User: The target is a LytTR family transcriptional regulator DNA-binding domain-containing protein from Eubacteriales.

Target sequence: MVENNVESVRENDRYLEAIINRKKRTIPIASIEYVESRGRKIVLHLGCGEMTFYSKISEIEEKLVNNGFVRVHQSFMVRMADISKISRTAIKCGKIEVPVSRRYYGELRKILE

Starting nanobody, numbered sequentially along the chain: QVQLVESGGGLVQPGGSLRLSCAASGISIRGALVGWYRQAPGKQRELVARSIFGSRTKYADSVKGRFTISRDNDKSTVYLQMNSLKPEDTAVYYCNIRTFISILSGSRDSWGQGTQVTVSS

Modelled complex:
Amino acid sequence: MVENNVESVRENDRYLEAIINRKKRTIPIASIEYVESRGRKIVLHLGCGEMTFYSKISEIEEKLVNNGFVRVHQSFMVRMADISKISRTAIKCGKIEVPVSRRYYGELRKILE
Amino acid sequence: QVQLVESGGGLVQPGGSLRLSCAASGISIRGALVGWYRQAPGKQRELVARSIFGSRTKYADSVKGRFTISRDNDKSTVYLQMNSLKPEDTAVYYCNIRTFISILSGSRDSWGQGTQVTVSS
């Protein structure tokens, strides 16, 4: 509570920090399978479960883009190394498929090809 | 604050090898686009090699099979191993590191000041 919302999502190169249910959590970035935005909350999908906290996807993007994640949709980020197929509307990443927006598709093609 | 320093250039005979290094400070290269570009006198700067997240690489056709880009994320250093050098490889070689704030909002490029590679007998 003493820390403001900006500090509730702190990151170093290997970890995210967040306040979840009034407890400080440190989440290894390597454990994150993909990131989803639902309303005013971020959902980190970890394979074994989810972690949800208040934040903006743009703030998460700033922390993760240099850690191998890429935003592919207004509401989704995925790990670039896990991308197996890119189409105009969707991206397959490991066992999951997420939507991709037209603008993101164009920039991703430039990066990956 | 962000500083890129290239080293390893020099004069070498045709067929020789050089290894270029680019030490980055003030920035993490983990997940960044890193690359090497070169510019010969009277020519435009051209891409030589690019490494996108460690496992995906792209090379100019003229260097494919002879040059290898690599990186050490823990040391924030990018490398270019240049083998079987030819006179046409003579150029100033530049390190580039590109990071993103948001992929749609653009990227930030950092460039080194370059290192001269001269291949002549």

Model: All structures and binding outcomes here come from computational prediction, not measurement.

User: Binding after the nanobody mutations Phe53 to Ala, Thr99 to Ile and Phe100 to Tyr: up, down or flat?

Model: Flat, by prediction, so the starting design remains the incumbent. In CDR3, Tyr100 keeps phenylalanine's contact with target Ile111, adds Val65 and hydrogen-bonds to Asn66 through its own backbone. Position 99 only grazes the target either way. In CDR2, position 53 trades target Gly68 for Ala81.

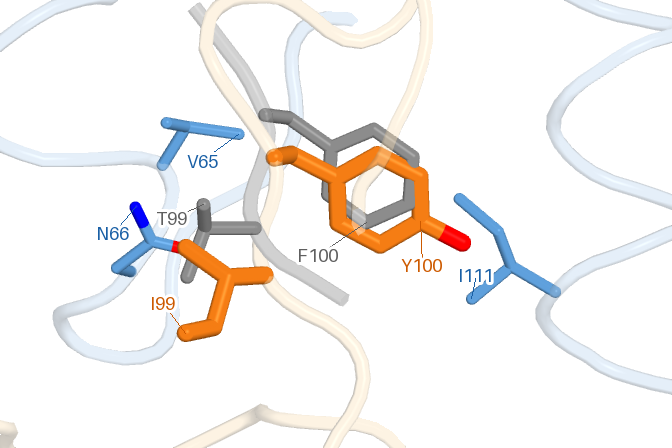
Phe100 to Tyr and Thr99 to Ile near target Val65, Asn66 and Ile111, with old side chains gray, new ones orange and target residues blue. Here and below, any dashes link polar atoms that lie close in one sampled model; the text counts only contacts that most of the models share.

User: Would a variant with Phe100 to Asn, Ile103 to Leu and Leu104 to Asn outcompete the incumbent?

Model: No, it is predicted to lose, and it has no reliable pose. These CDR3 residues originally lie against target Val70, Arg103, Tyr104, Glu107, Leu108 and Ile111. Two polar asparagines probably suit that largely hydrophobic surface poorly, though no single mutation can be blamed.

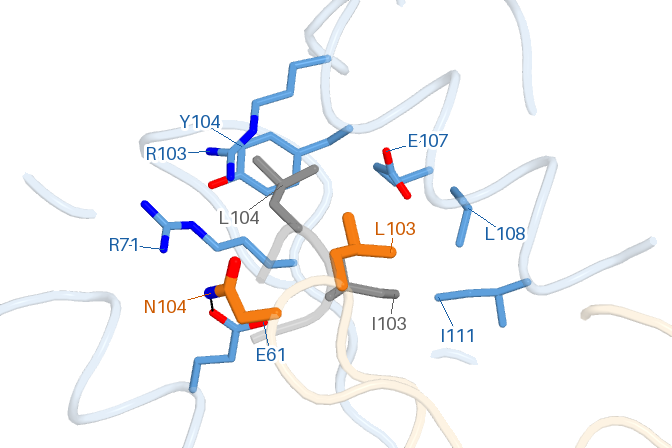
Ile103 to Leu and Leu104 to Asn near target Arg103, Tyr104, Glu107 and Leu108.

User: Is Phe100 to Leu alone predicted to be an improvement?

Model: No, a step backward, with no convincing placement on the target. Leucine is also hydrophobic, so the contact with target Ile111 may depend on the ring's size or flat shape.

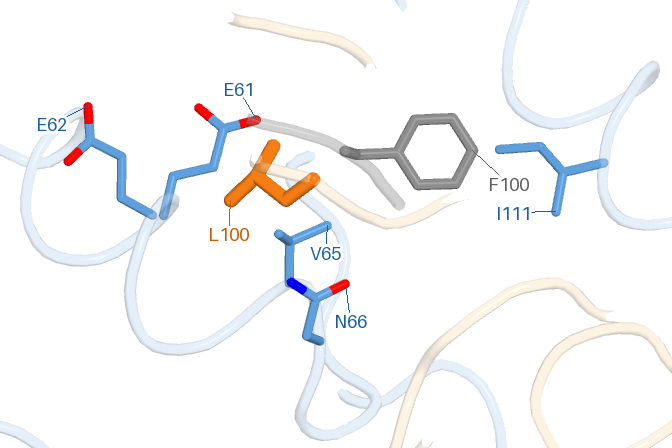
Phe100 to Leu, laid onto the earlier pose, near target Val65, Asn66 and Ile111.

User: Is the Arg56 to Leu variant predicted to bind weaker or stronger?

Model: Stronger, by prediction, and it becomes the incumbent. This CDR2 arginine hydrogen-bonds to the backbone of target Ile83 and touches Leu112. Leucine instead rests on strand residues Ser84 and Ile86, where a compact nonpolar group seems to fit better. Binder Phe53 also gains target Met80 and Leu108, and binder Arg50 bonds to the backbone of target Leu112.

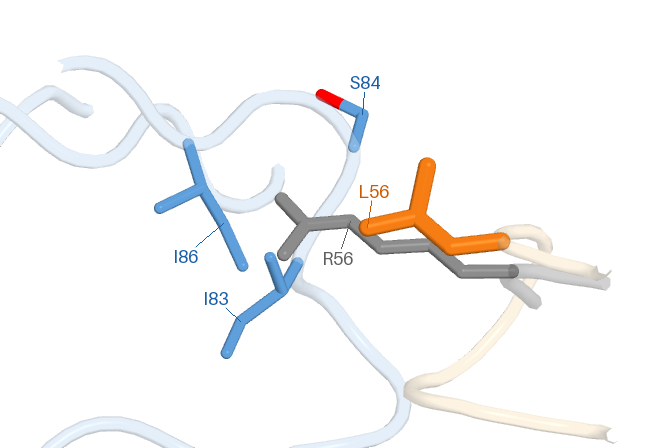
Arg56 to Leu, with the old binder laid onto the new pose, near target Ile83, Ser84 and Ile86.

User: So if I introduce Ile52 to Val, Phe53 to Ile and Ser55 to Val, does predicted binding go down?

Model: Yes, predicted binding drops sharply, and the pose becomes uncertain. In the incumbent, Ile52 touches target Leu112, Ser55 barely reaches the surface, and Phe53 sits among target Met80, Ile83, Ile86, Leu108 and Leu112. Disturbing that cluster is a possible cause.

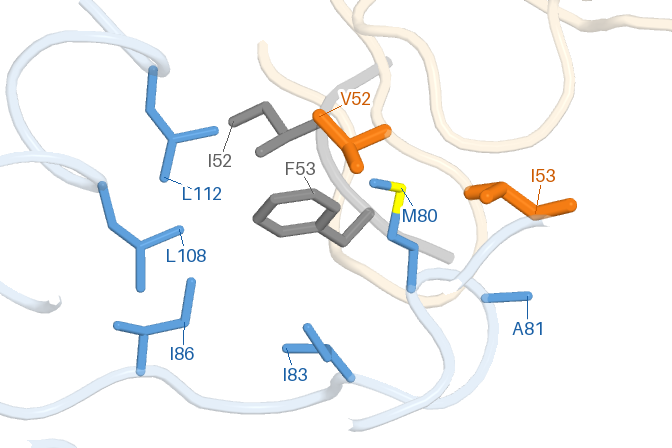
Phe53 to Ile and Ile52 to Val, laid onto the earlier pose, near target Met80, Ile83 and Leu112.

User: Up, down or flat after Phe53 to Ile by itself?

Model: Down in the prediction, though less than with all three mutations, and again without a dependable pose. Isoleucine branches close to the backbone and may fit awkwardly where the ring lies.

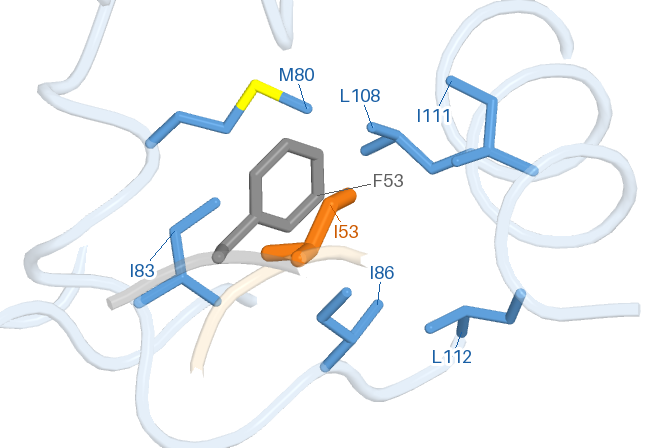
Phe53 to Ile near target Met80, Ile83, Ile86, Leu108 and Leu112.

User: Would Arg98 to Tyr outcompete the incumbent?

Model: No, it is expected to lose, and its placement is unresolved. Arg98, in CDR3, hydrogen-bonds to the backbone of target Ile111 near a helix end. Exposed carbonyls there generally welcome a flexible, positive donor, which tyrosine probably cannot mimic.

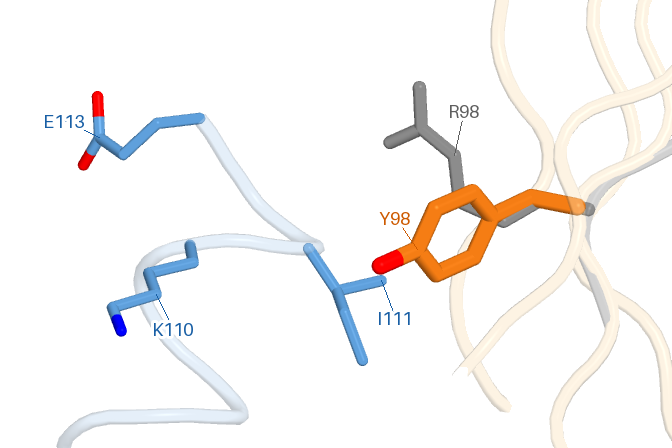
Arg98 to Tyr near target Lys110, Ile111 and Glu113.

User: Is Ile101 to Pro a predicted improvement?

Model: No, roughly equal, so the incumbent stays. Ile101 only brushes target Glu61 and Val65, and proline still brushes Val65. Binder Ser102 loses its hydrogen bond to target Glu61, apparently at little cost.

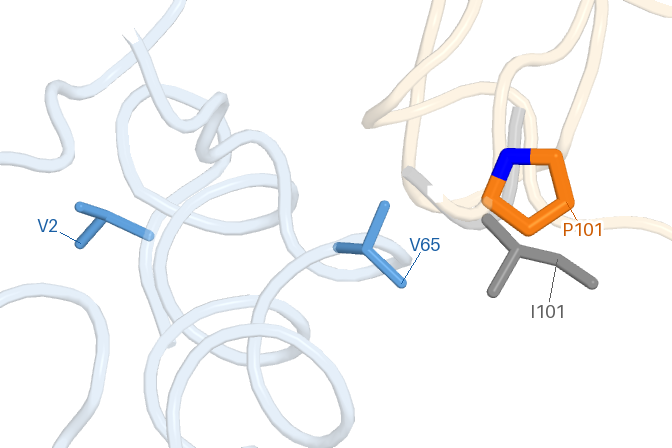
Ile101 to Pro near target Val2 and Val65.

User: Is modelled binding weaker or stronger with Leu33 to Ile, Ser55 to Gly and Leu56 back to Arg?

Model: Weaker in the prediction, and the pose shifts. Ile33, in CDR1, keeps target Ile111 but loses Leu112, Gly55 makes no lasting contact, and Arg56 gives up leucine's packing on the target strand. Binder Phe53 slips off target Ile83 and Ile86. This fits the earlier preference for Leu56, although the other mutations may contribute.

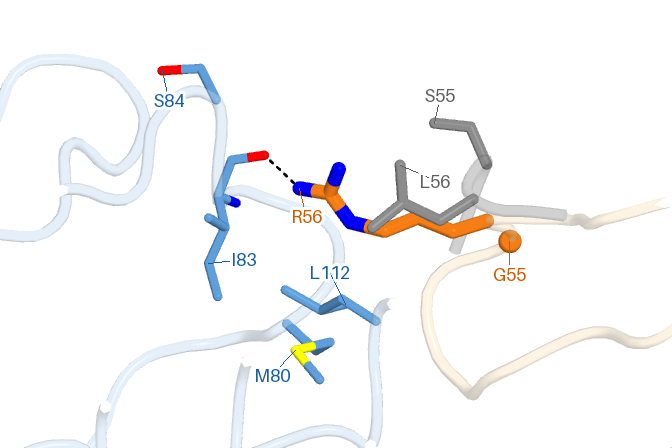
Leu56 to Arg and Ser55 to Gly, with the old binder laid onto the new pose, near target Ile83, Ser84 and Leu112.

User: If I introduce Gly31 to Leu, does computed binding go down?

Model: No, predicted binding rises greatly, making this the incumbent. Glycine in CDR1 only skims the target, whereas leucine settles against target Asn66, Gly68 and Met80. It probably fills vacant space and buries nonpolar surface. That appears to outweigh the loss of other contacts, including binder Phe53 with target Ile86 and binder Ser102 with target Glu61.

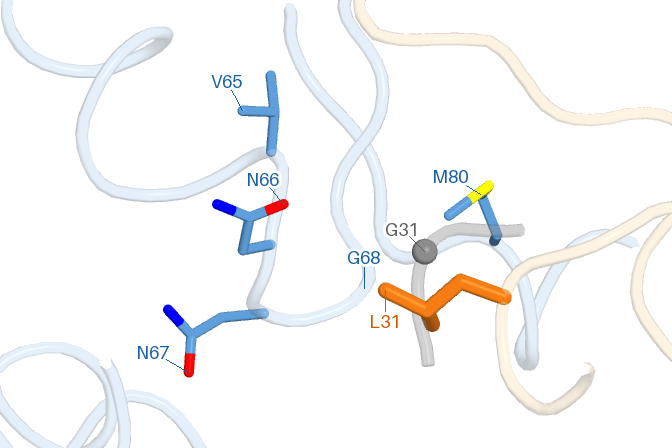
Gly31 to Leu near target Asn66, Gly68 and Met80.

User: Binding after Leu56 to Glu, Arg98 to Tyr and Arg108 to Lys: up, down or flat?

Model: Far down, by prediction, with no trustworthy pose. Glutamate puts a charge where leucine meets target Ser84 and Ile86. Tyrosine, already unfavorable alone, replaces an arginine that now bonds to the backbones of target Ile111 and Glu113. Binder Arg108 has no stable contact to lose, so the other two are likelier causes.

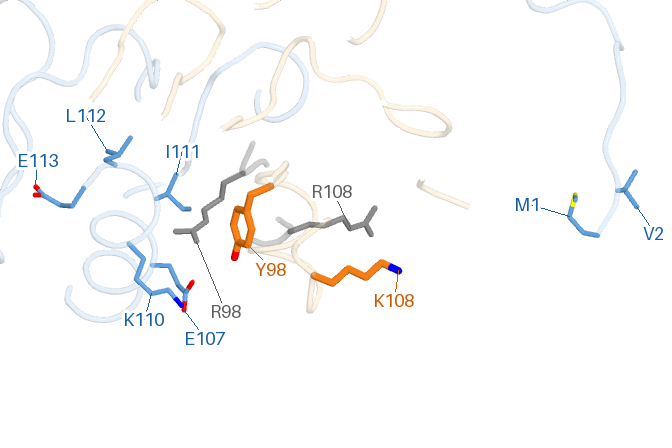
Arg98 to Tyr and Arg108 to Lys near target Glu107, Ile111 and Glu113.

User: Would Gly26 to Thr outcompete the incumbent?

Model: Plausibly not; they look evenly matched in the prediction, and Gly26 stays. Neither residue holds a contact with the target, so the added side chain seems to have nothing to engage.

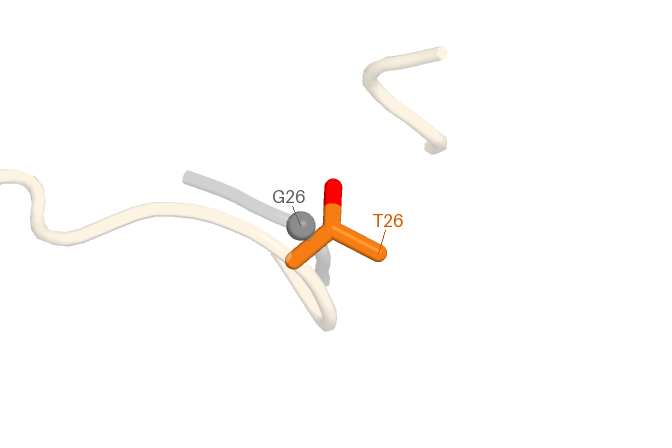
Gly26 to Thr, with no target residue close enough to be drawn.

User: Are Gly54 to Pro, Ser102 to Pro and Leu104 to Phe together predicted to improve on the incumbent?

Model: No, they are a large step backward. Gly54 makes a backbone-to-backbone hydrogen bond with target Met80, which disappears with proline, a residue lacking an amide hydrogen. Binder Leu31 also leaves target Asn66, Gly68 and Met80 for Asn67. Pro102 gains packing on target Glu61 and Phe104 keeps leucine's partners, so the damage may lie mainly around Met80.

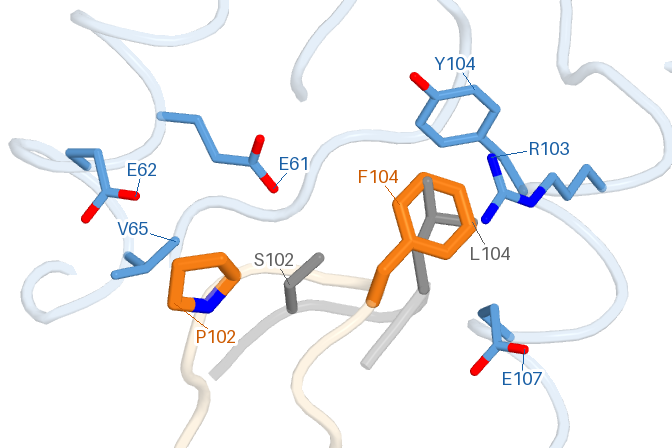
Leu104 to Phe and Ser102 to Pro near target Glu61, Arg103, Tyr104 and Glu107.

User: Is a variant with Ile52 to Val, Gly54 to Met and Phe100 to Ile expected to bind weaker or stronger?

Model: Weaker, according to the prediction. Val52 retains target Leu112, but Met54 loses the backbone bond to target Met80. Phe100 now spans target Val70, Met80 and Ile111, while isoleucine reaches only Ile111. Binder Leu31 loses Met80 too, so reduced contact with that methionine is again a reasonable explanation.

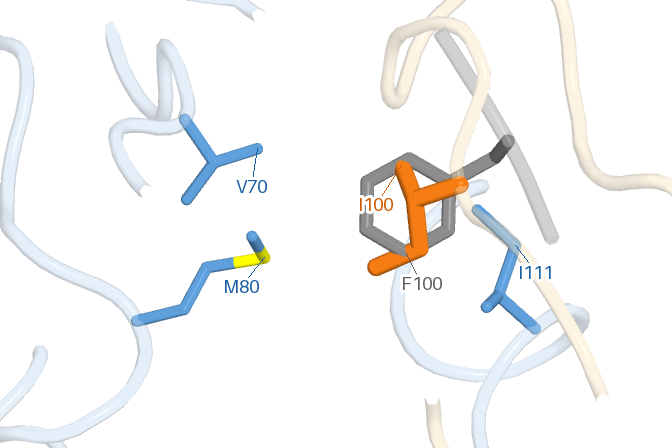
Phe100 to Ile near target Val70, Met80 and Ile111.

User: So if I introduce Arg30 to Leu, Phe53 to Ser and Ile101 to Lys, does modelled binding go down?

Model: No, it is predicted to go up, and all three enter the incumbent. Leu30 rests on target Asn67, where arginine has no steady partner. Ser53 gives up the ring's hydrophobic contacts but touches target Ala81 and hydrogen-bonds to the Ile83 backbone, while binder Ile52 gains target Met80. Lys101 barely reaches target Val65, which binder Leu31 picks up. The credit cannot be divided, but the ring at 53 is evidently replaceable in this setting.

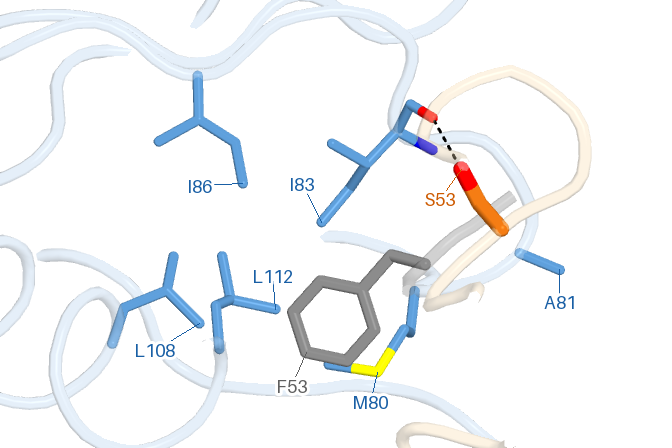
Phe53 to Ser near target Met80, Ala81, Ile83 and Leu108.

User: Up, down or flat after Phe100 to Ser?

Model: Steeply down in the prediction, with no credible pose. Small, polar serine presumably cannot bridge target Met80 and Ile111 as the ring does. Of the replacements tried here, only aromatic tyrosine appears in a variant that holds level.

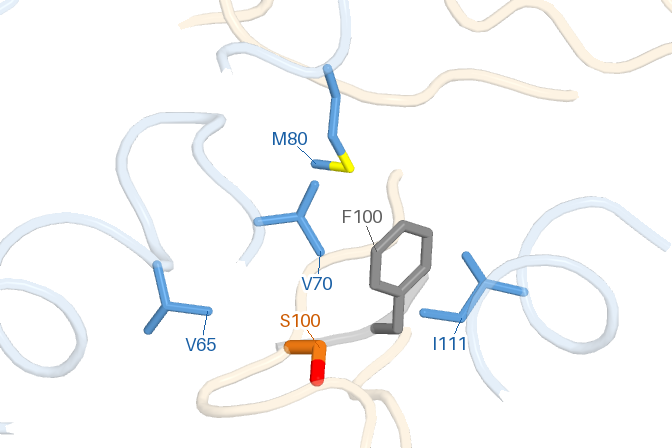
Phe100 to Ser near target Val70, Met80 and Ile111.

User: Would Ile103 to Thr outcompete the incumbent?

Model: No, it is predicted to lose by a wide margin. Isoleucine nestles among target Val70, Tyr104, Glu107 and Leu108. Threonine keeps most of these and adds hydrogen bonds with target Glu61 and Arg71, but loses Val70. Binder Leu30 loses target Asn67, and binder Leu31 loses target Val65 and Met80. The new polar contacts, even a salt bridge from binder Lys58 to target Glu113, apparently cannot repay that packing.

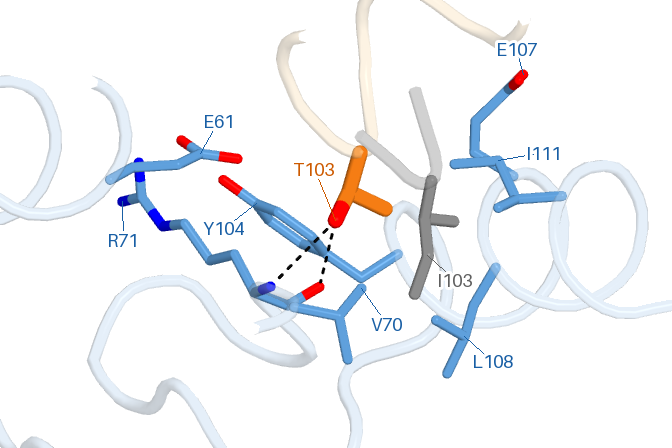
Ile103 to Thr near target Glu61, Val70, Arg71 and Tyr104.

User: Is a variant with Leu33 to Val, Arg50 to Ser and Ile52 to Val predicted to be an improvement?

Model: Yes, and it becomes the incumbent. Val33 only grazes target Leu112, on which leucine packs. Ser50 drops arginine's faint contact with target Glu113, and Val52 keeps target Met80 but loses Leu112. Smaller side chains might ease crowding, but the contacts do not explain the gain.

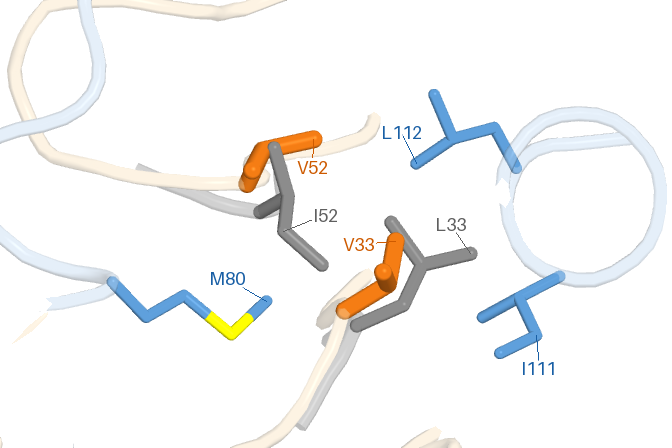
Ile52 to Val and Leu33 to Val near target Met80, Ile111 and Leu112.

User: Is the Ile103 to His variant predicted to bind weaker or stronger?

Model: Much weaker, by prediction. Histidine hydrogen-bonds to target Glu61 and Tyr104 and leans on Arg71 and Tyr104, but abandons Val70, Glu107, Leu108 and Ile111. Binder Leu56 also loses target Ser84. As with threonine, polar bonds seem a poor exchange for filling this hydrophobic site.

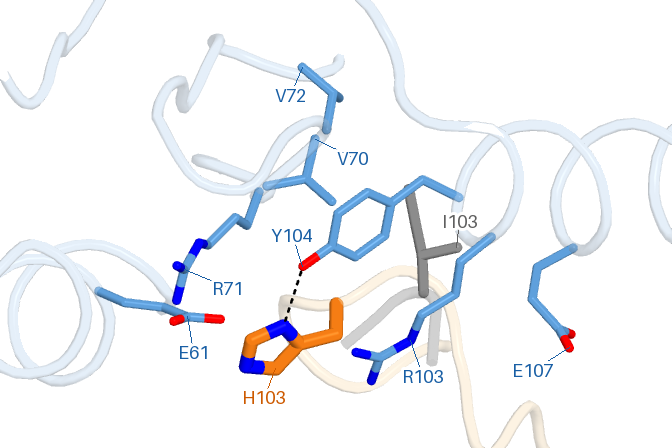
Ile103 to His near target Glu61, Val70, Arg71 and Tyr104.

User: Which design is best overall, and what does this target want from a binder?

Model: The best carries Leu30, Leu31, Val33, Ser50, Val52, Ser53, Leu56 and Lys101. It is predicted to bind far better than the start, with a confidently modelled interface.

Final sequence: QVQLVESGGGLVQPGGSLRLSCAASGISILLAVVGWYRQAPGKQRELVASSVSGSLTKYADSVKGRFTISRDNDKSTVYLQMNSLKPEDTAVYYCNIRTFKSILSGSRDSWGQGTQVTVSS

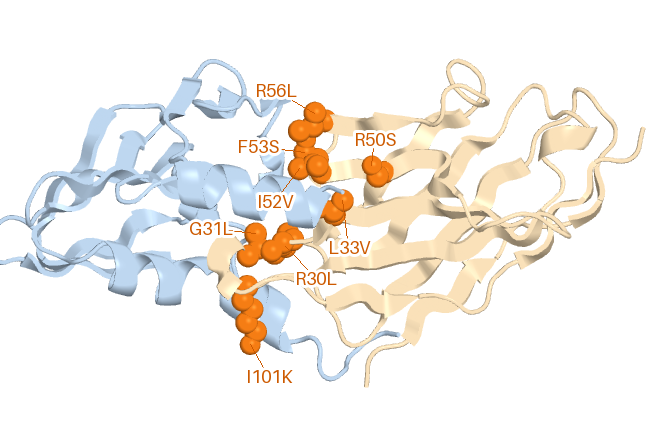
The whole final complex, with the target pale blue, the binder pale orange and side chains that differ from the start as orange spheres.

The predictions favor well-fitted hydrophobic side chains on all three loops. In CDR1, Leu31 covers target Val65, Gly68 and Met80, with binder Leu30 alongside. In CDR2, Leu56 lies on target Ser84 and Ile86, and binder Val52 meets target Met80. In CDR3, they favor an aromatic ring at 100 across target Val70, Met80 and Ile111, and isoleucine at 103 between Val70 and the target helix bearing Tyr104 and Leu108. Binder Leu104 extends that helix contact.

The retained hydrogen bonds go to the target's backbone, from binder Arg98 to Ile111 and Glu113, and from binder Ser53 to Ile83. Bonds to target Glu61 appear dispensable, and binder positions 26 and 101 look tolerant.

The predictions argue against nonaromatic residues at binder position 100, polar ones at 103, charge at 56, tyrosine at 98 and isoleucine at 53. Less certainly, since it changes only alongside other mutations, they favor keeping Gly54.